# Binder mutations at the surface of a deazaflavin-dependent oxidoreductase

The target was a nitroreductase family deazaflavin-dependent oxidoreductase from Actinospicaceae.

Target sequence: MRITRLVPARLIGGKYASAIGRRVFPPVDTALQRATRGRASLTRAIGMRLLMLETIGRRSGEPRVTPLIFATQDSDFVVVGSNWGQAHNPAWALNLVANPDAVATLDGERIPVRARRLTEQERAEVWPLMLEVYPAYDEYARRVQASSGREIMVFRLERA

Starting minibinder sequence: GKIAQEIKNIFQILQIRIADQAHPLLDKKARDKLTDEMDKLNNQLDETYEKYEDAPDDDVKKLDEMMEIMLKDFGSFVKNVFAIIAQNNKEHE

Computed backbone of the complex, before any changes:
């Protein structure tokens, strides 16, 4: 009997998470620590909390889940559509424009949210907070300005 | 399906964590190259995911194929990031 016919989908997914973890994490972590003389490591990054944002795909209508860097403001989340400085908007940001209802998962807890795109003034007010979380956002903003000039979308994910 | 998306997200999480650890240690030139590598891997992950996104969660053959493709592309990303770090170290010694 093939194991996959009797095994829940979650256990199959755990197989892949486990296999990727074993094949990738140790050698990459060791190499990263060696290359940076211990200043960087995946082990050090394990405490970095990421928000798993589930949006509705604007073309497919299917759920799309994306890991995001985030800040907390009151009880809401703030996320930045910098897309690592690329000229184009990230898909999750375009999905939120089309459908602002989303689910944020943090530490295993699913939190229904409604995305609100911040105005230019609101974005400017929150930007220092985002830089405290991830200073590279300033570099991404400069890269976007130099290429496409697109306005980087910033969203407040308000708890529903 | 759901497992295909989970596989892609695992590689994206690792990508983010590598960048977060490396970025503060690099100069402007090296950071630009890191950003180019991030963009390249993101496009590769998206392209592969689009081919496999409809794979049923119990289609082990298709999910294994997807994982191996992404693993190969991720390995290239890691190799290139280490080359960027090595070059940055050389320029600042």
């Amino acid at each position: 009997m093939r194991i996959t016919r009797l095994v829940p989908a979650r256990l199959i997914g755990g197989k892949y998470a486990s296999a990727i973890g074993r094949r990738v994490f140790p050698p990459v972590d060791t190499a990263l620590q060696r290359a940076t003389r211990g200043r960087a490591s995946l082990t050090r990054a394990i405490g970095m909390r990421l928000l798993m944002l589930e949006t509705i795909g604007r073309r497919s209508g299917e759920p799309r889940v994306t890991p995001l860097i985030f800040a907390t403001q009151d009880s809401d989340f703030v996320v930045v559509g910098s897309n690592w400085g690329q000229a184009h908007n990230p898909a999750w940001a375009l999905n939120l424009v089309a459908n602002p209802d989303a689910v944020a998962t943090l530490d295993g807890e699913r939190i229904p949210v409604r995305a609100r795109r911040l105005t230019e003034q609101e974005r400017a007010e929150v930007w220092p907070l985002m830089l405290e979380v991830y200073p590279a956002y300033d570099e991404y903003a400069r890269r976007v300005q130099a290429s496409s000039g697109r306005e980087i979308m910033v969203f407040r994910l308000e708890r529903a | 399906g759901k497992i295909a998306q989970e596989i892609k997200n695992i590689f994206q999480i690792l990508q983010i964590r590598i960048a977060d650890q490396a970025h503060p240690l690099l100069d402007k030139k090296a950071r630009d190259k890191l950003t180019d590598e991030m963009d390249k891997l993101n496009n590769q992950l998206d392209e592969t995911y689009e081919k496999y996104e409809d794979a049923p969660d119990d289609d082990v053959k298709k999910l294994d194929e997807m994982m191996e493709i992404m693993l190969k592309d991720f390995g290239s990303f890691v190799k290139n990031v280490f080359a960027i770090i090595a070059q940055n170290n050389k320029e600042h010694e």

None of these binders was made or assayed, so every structure and binding effect is a prediction.

## The third helix and the middle of the second

The first mutation, E68Q, removed the charge from Glu68 in the binder's third helix, which formed a salt bridge with target Arg23. Predicted affinity fell sharply, and the mutant could not be placed reliably on the target. The charge pair may have helped position the starting design, though no dependable structure was available to check this.

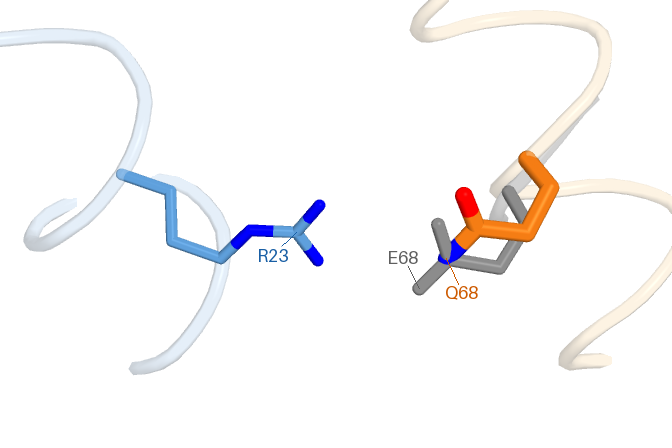
E68Q beside target Arg23, with the old side chain in gray, the new one in orange and the target residue in blue. Here and below, any dashes link polar atoms that lie close in one sampled model; the text follows the consensus of the predictions, so the two can differ.

Farther along that helix, I85H replaced an isoleucine that rested against target Ala35 and Thr36. The mutant ranked worse than the starting design. Its binding geometry was also uncertain, but a polar ring plausibly suited these small residues less well than an aliphatic side chain did.

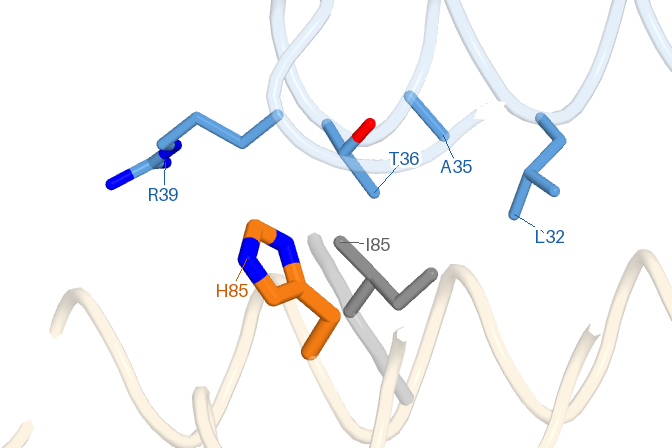
I85H with target Leu32, Ala35, Thr36 and Arg39.

In the binder's second helix, M38L changed a methionine that lay against target Trp84. Predicted affinity rose greatly, and this mutant became the current lead. Leu38 kept the contact, and binder Gln15 and Ala19 now met Trp84 too, although the binder's polar bonds to target Glu139 were lost. Leucine is shorter and less flexible than methionine, which may have let the first two helices close around the indole ring.

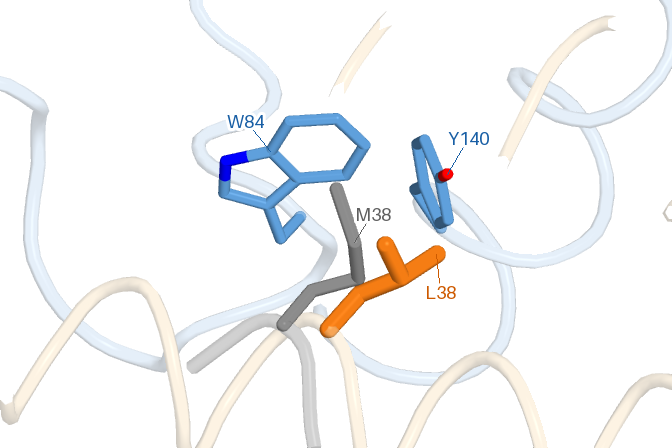
M38L with target Trp84 and Tyr140.

On that background, V78W enlarged a third-helix valine that touched target Val28. Predicted binding was essentially unchanged, and valine was retained. Trp78 reached target Ala31 and Leu32 as well as Val28, but binder Phe82 lost its own contact with Leu32. The larger ring seemed mostly to take over surface that a neighbor had already covered.

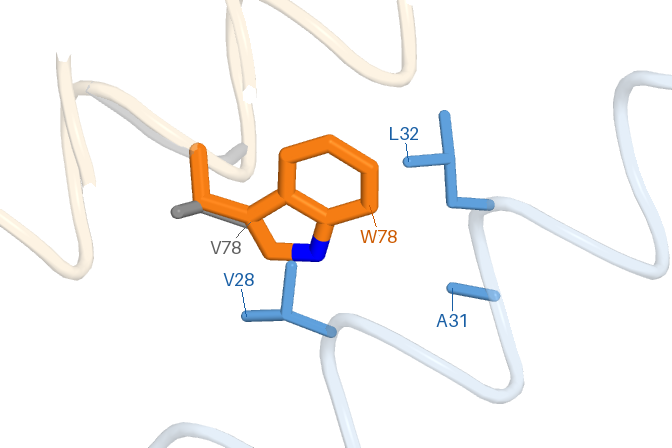
V78W with target Val28, Ala31 and Leu32.

## The first helix along the target's strands

Binder Gln5 lay against target Arg64 and hydrogen-bonded to the backbone of Pro63 and Val65. With Q5W, the design ranked far worse than the current lead. Trp5 touched Val65 but made neither hydrogen bond. An exposed strand backbone offers polar groups that a glutamine amide can pair with, and a bulky indole was probably a poor substitute.

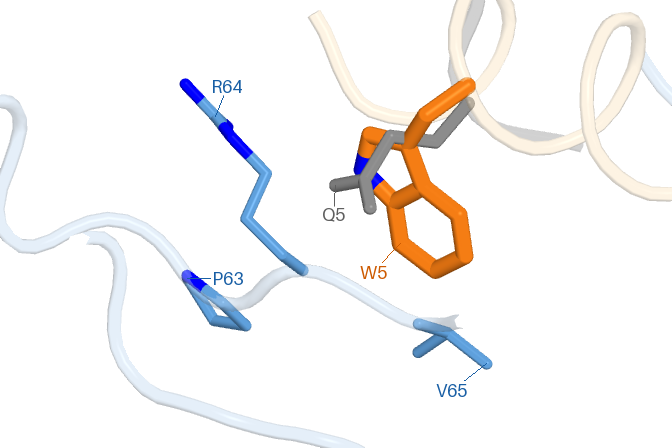
Q5W with target Pro63, Arg64 and Val65.

I16W put tryptophan in place of an isoleucine nestled among target Leu50, Pro67, Ile69 and Trp84. Predicted affinity decreased steeply. Trp16 kept those partners, reached target Tyr134 and hydrogen-bonded to the Pro67 backbone, while binder Ile3, Leu14 and Arg17 each gave up a contact. The extra bulk may have shifted the first helix, making local gains at the expense of the overall fit.

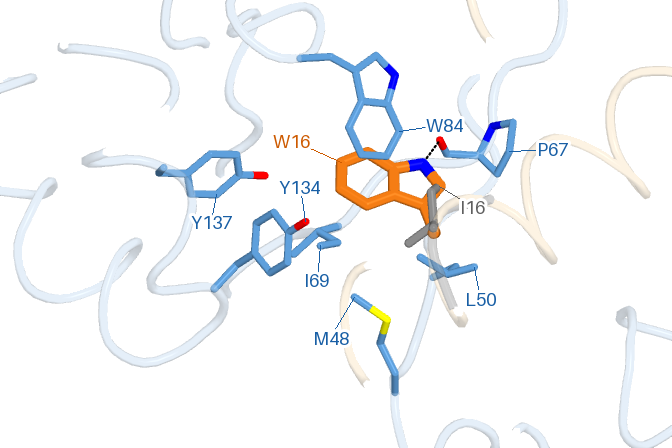
I16W with target Met48, Leu50, Pro67, Ile69, Trp84, Tyr134 and Tyr137.

## Around target Trp84 and the end of the first helix

L38V shortened the binder leucine that sat against target Trp84. Predicted binding was reduced. Val38 still touched the ring, but binder Gln15 and Ala19 no longer did, reversing a gain seen with leucine. Methionine, leucine and valine are all hydrophobic, so the preference here probably reflected shape, perhaps along with valine's weaker tendency to form helices.

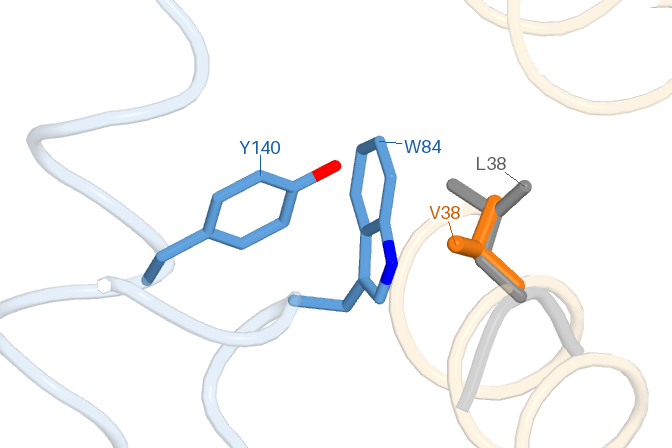
L38V with target Trp84 and Tyr140.

At the same contact with Trp84, L38E swapped the leucine for an acidic residue. This mutant ranked far worse than the current lead, so Leu38 stayed. Glu38 remained against the ring and formed hydrogen bonds to target Trp84 and Tyr140. Those bonds likely could not repay the cost of stripping water from a carboxylate.

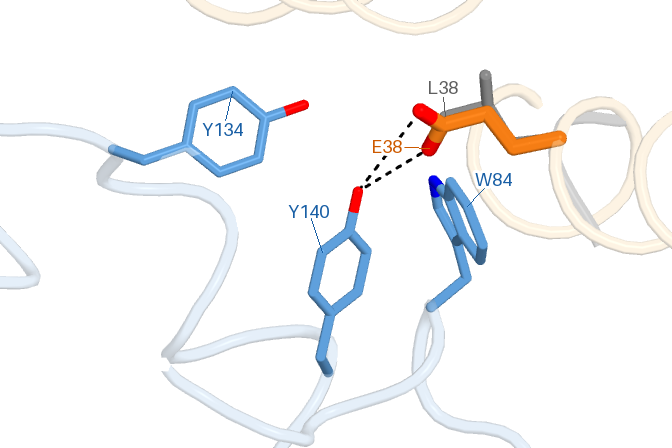
L38E with target Trp84, Tyr134 and Tyr140.

At the end of the binder's first helix, L25W enlarged a leucine that contacted target Thr36 and Arg39. A large fall in predicted affinity followed. Trp25 held on to Thr36 alone, and distant contacts changed as well, including the loss of the one between binder Gln5 and target Arg64. The rigid ring apparently could not settle where leucine had.

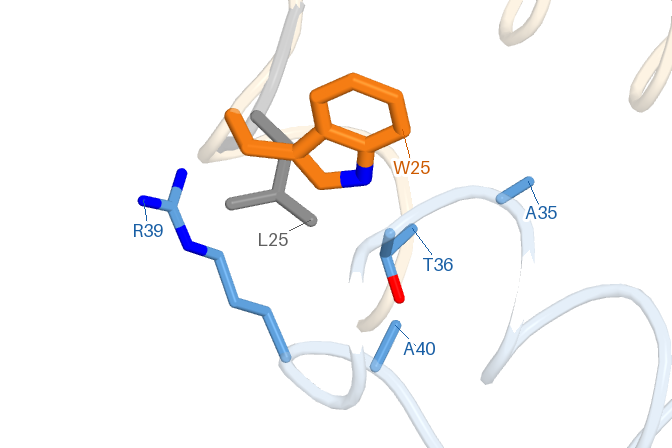
L25W with target Ala35, Thr36, Arg39 and Ala40.

Q15V exchanged a first-helix glutamine, which leaned on target Trp84, for a short nonpolar residue. Predicted affinity decreased. Val15 only grazed the tryptophan, and the salt bridge from binder Glu68 to target Arg23 was among the contacts lost elsewhere. Reach seemed to matter more than hydrophobicity at this position.

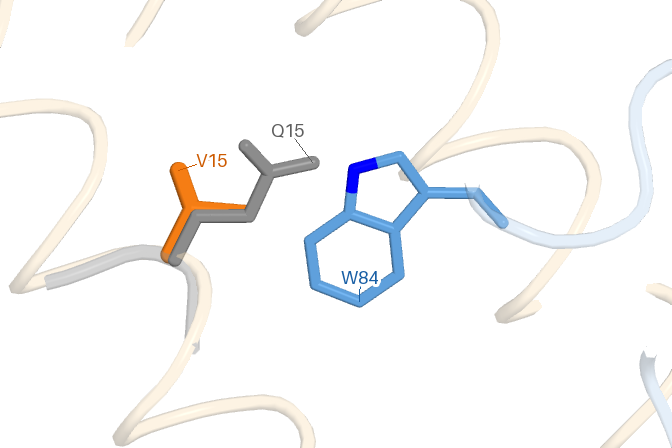
Q15V beside target Trp84.

## The target loops bearing Met48, Tyr134 and Gln86

D20M replaced a first-helix aspartate whose only target partner was Met48. Predicted binding improved, and the mutant, now carrying M38L + D20M, became the current lead. Met20 stayed against Met48 and extended to target Ile69 and Tyr134. A flexible, nonpolar chain probably suited this hydrophobic patch both by covering more of it and by removing a charge from it.

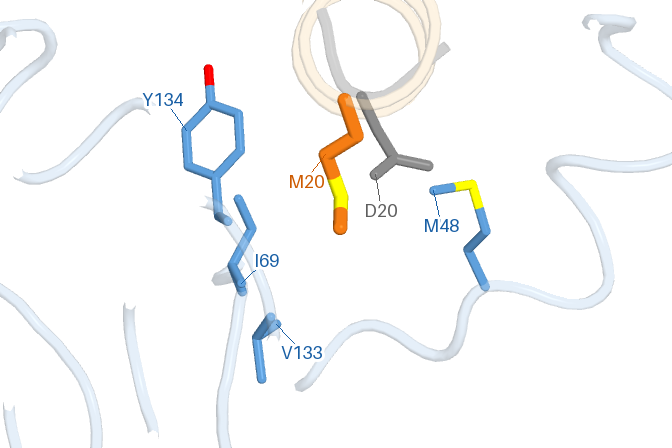
D20M with target Met48, Ile69, Val133 and Tyr134.

Next door, binder Ala19 presented its methyl group to target Trp84, and A19L lengthened that side chain. Predicted affinity fell far below that of the current lead. Leu19 touched Trp84 and Tyr134, but binder Gln15 came away from Trp84 and binder His23 from target Pro135. The added volume may have wedged the surfaces apart.

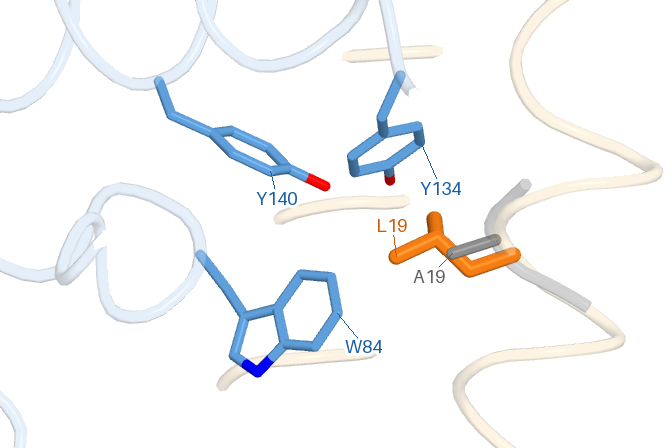
A19L with target Trp84, Tyr134 and Tyr140.

A19Y substituted an aromatic ring for the same alanine beside Trp84. Predicted binding was greatly reduced. Tyr19 contacted Trp84 and hydrogen-bonded to target Tyr140, yet the same Gln15 and His23 contacts disappeared, along with the bond from binder Asn9 to the backbone of target Val65. Similar losses from two chemically different residues suggested that the site had room only for a small one.

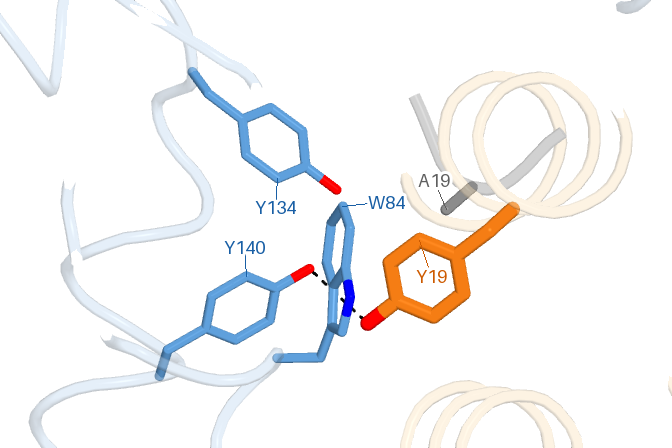
A19Y with target Trp84, Tyr134 and Tyr140.

In the second helix, D39G removed the side chain of an aspartate that touched and hydrogen-bonded to target Gln86. Predicted affinity increased, making M38L + D20M + D39G the current lead. Gly39 made only glancing contact with target Trp84 and Gln86, and nothing was gained elsewhere, so the contacts did not explain the result. One possibility was that partly burying the aspartate had cost more than its hydrogen bonds returned.

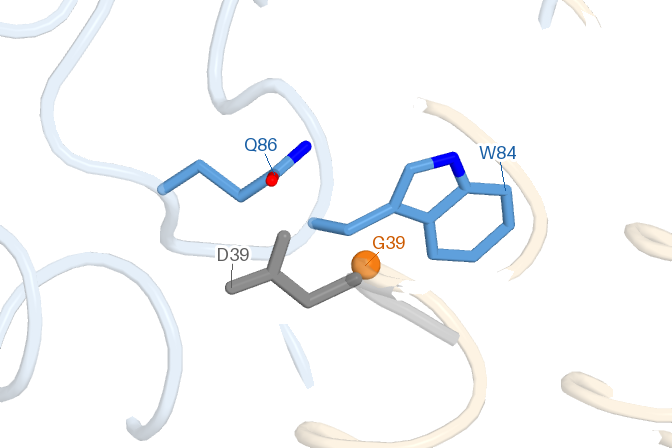
D39G with target Trp84 and Gln86.

## Target helices and the Ser41 loop

Near the end of the binder's third helix, N89Y replaced an asparagine that hydrogen-bonded to the backbone of target Ala35. The mutant ranked about level with the current lead and was not carried forward. Tyr89 lay against Ala35 and Thr36 without that bond, in what looked like an even trade of polar contact for packing.

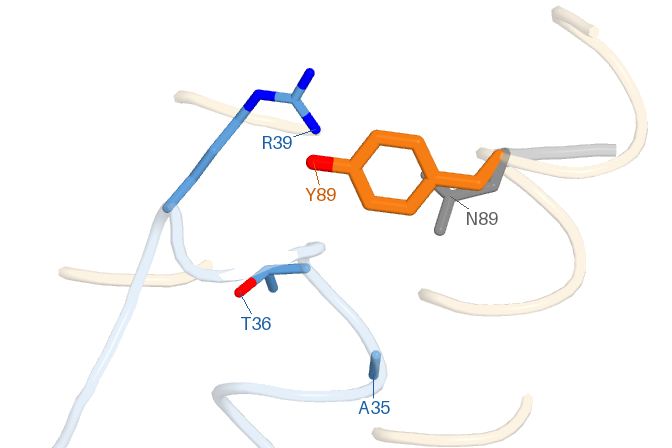
N89Y with target Ala35, Thr36 and Arg39.

T35Y enlarged a second-helix threonine that touched target Tyr140 and Arg143. Predicted affinity hardly moved, and threonine was kept. Tyr35 additionally met target Ala136 and hydrogen-bonded to Glu139, while the backbone of binder Asp32 lost its bond to Arg143. The site apparently had room for the ring, but the wider contact brought no evident benefit.

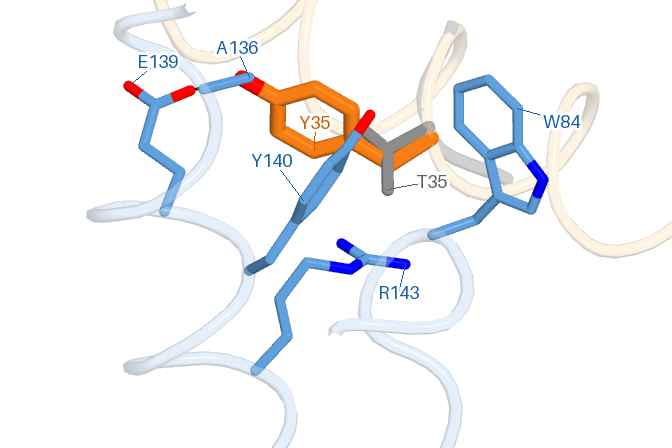
T35Y with target Trp84, Ala136, Glu139, Tyr140 and Arg143.

Binder Gln21, in the first helix, sat against target Ala40 and Ala45 and hydrogen-bonded to the backbone of Ser41. Q21L made this side chain nonpolar. The mutant ranked far worse than the current lead, and no trustworthy arrangement of the complex emerged. A leucine side chain cannot form hydrogen bonds, so the loss of an anchor to this loop was a plausible cause.

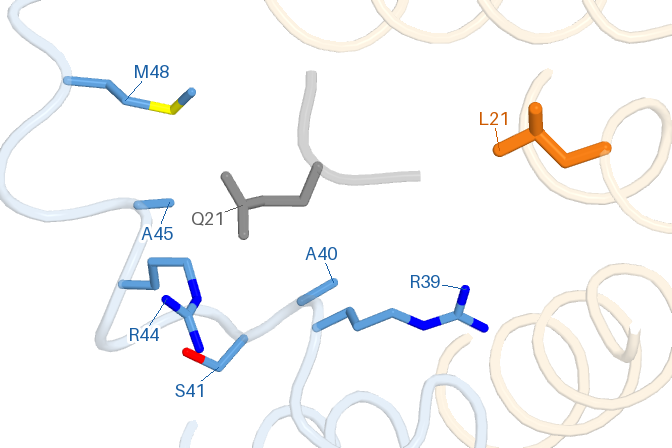
Q21L laid onto the earlier design's pose, with target Arg39, Ala40, Ser41, Arg44, Ala45 and Met48.

## The whole interface

The best design overall carried M38L + D20M + D39G and ranked far better than the start in predicted binding.

Its sequence was: GKIAQEIKNIFQILQIRIAMQAHPLLDKKARDKLTDELGKLNNQLDETYEKYEDAPDDDVKKLDEMMEIMLKDFGSFVKNVFAIIAQNNKEHE

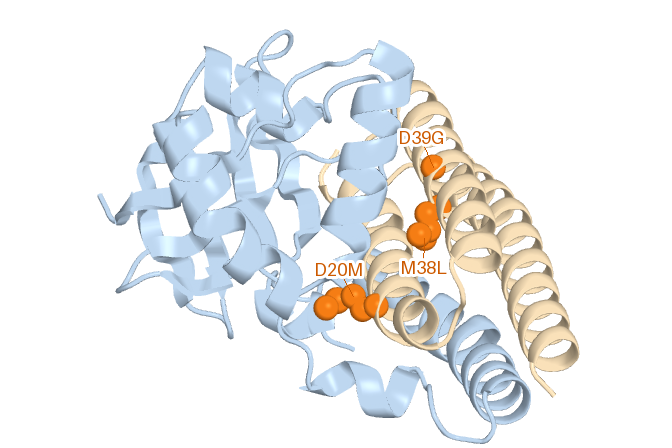
The final complex, with the target in pale blue, the binder in pale orange and the side chains that differ from the start as orange spheres.

The predictions favored a closely fitted cluster around target Trp84: leucine at binder position 38, a small alanine at 19, isoleucine at 16 and the reach of glutamine at 15. Beside it, they preferred nonpolar methionine at 20, facing target Met48, Ile69 and Tyr134, and glycine over aspartate at 39. Acidic residues at 20, 38 and 39 all ranked below the neutral residues finally kept.

Where the target exposed its backbone, the predictions favored the amides of binder Gln5 and Gln21. Around target Thr36, they favored the medium-sized aliphatic chains of binder Leu25 and Ile85. Glutamate was preferred to glutamine at binder position 68, although its salt bridge was absent from the final model, leaving the reason uncertain.

Extra bulk was tolerated without gain at binder positions 35, 78 and 89. The changes to avoid, by these predictions, were larger side chains at 5, 16, 19 and 25, shorter ones at 15 and 38, acidic groups beside the hydrophobic cluster, and loss of the glutamines that bonded to the target's backbone.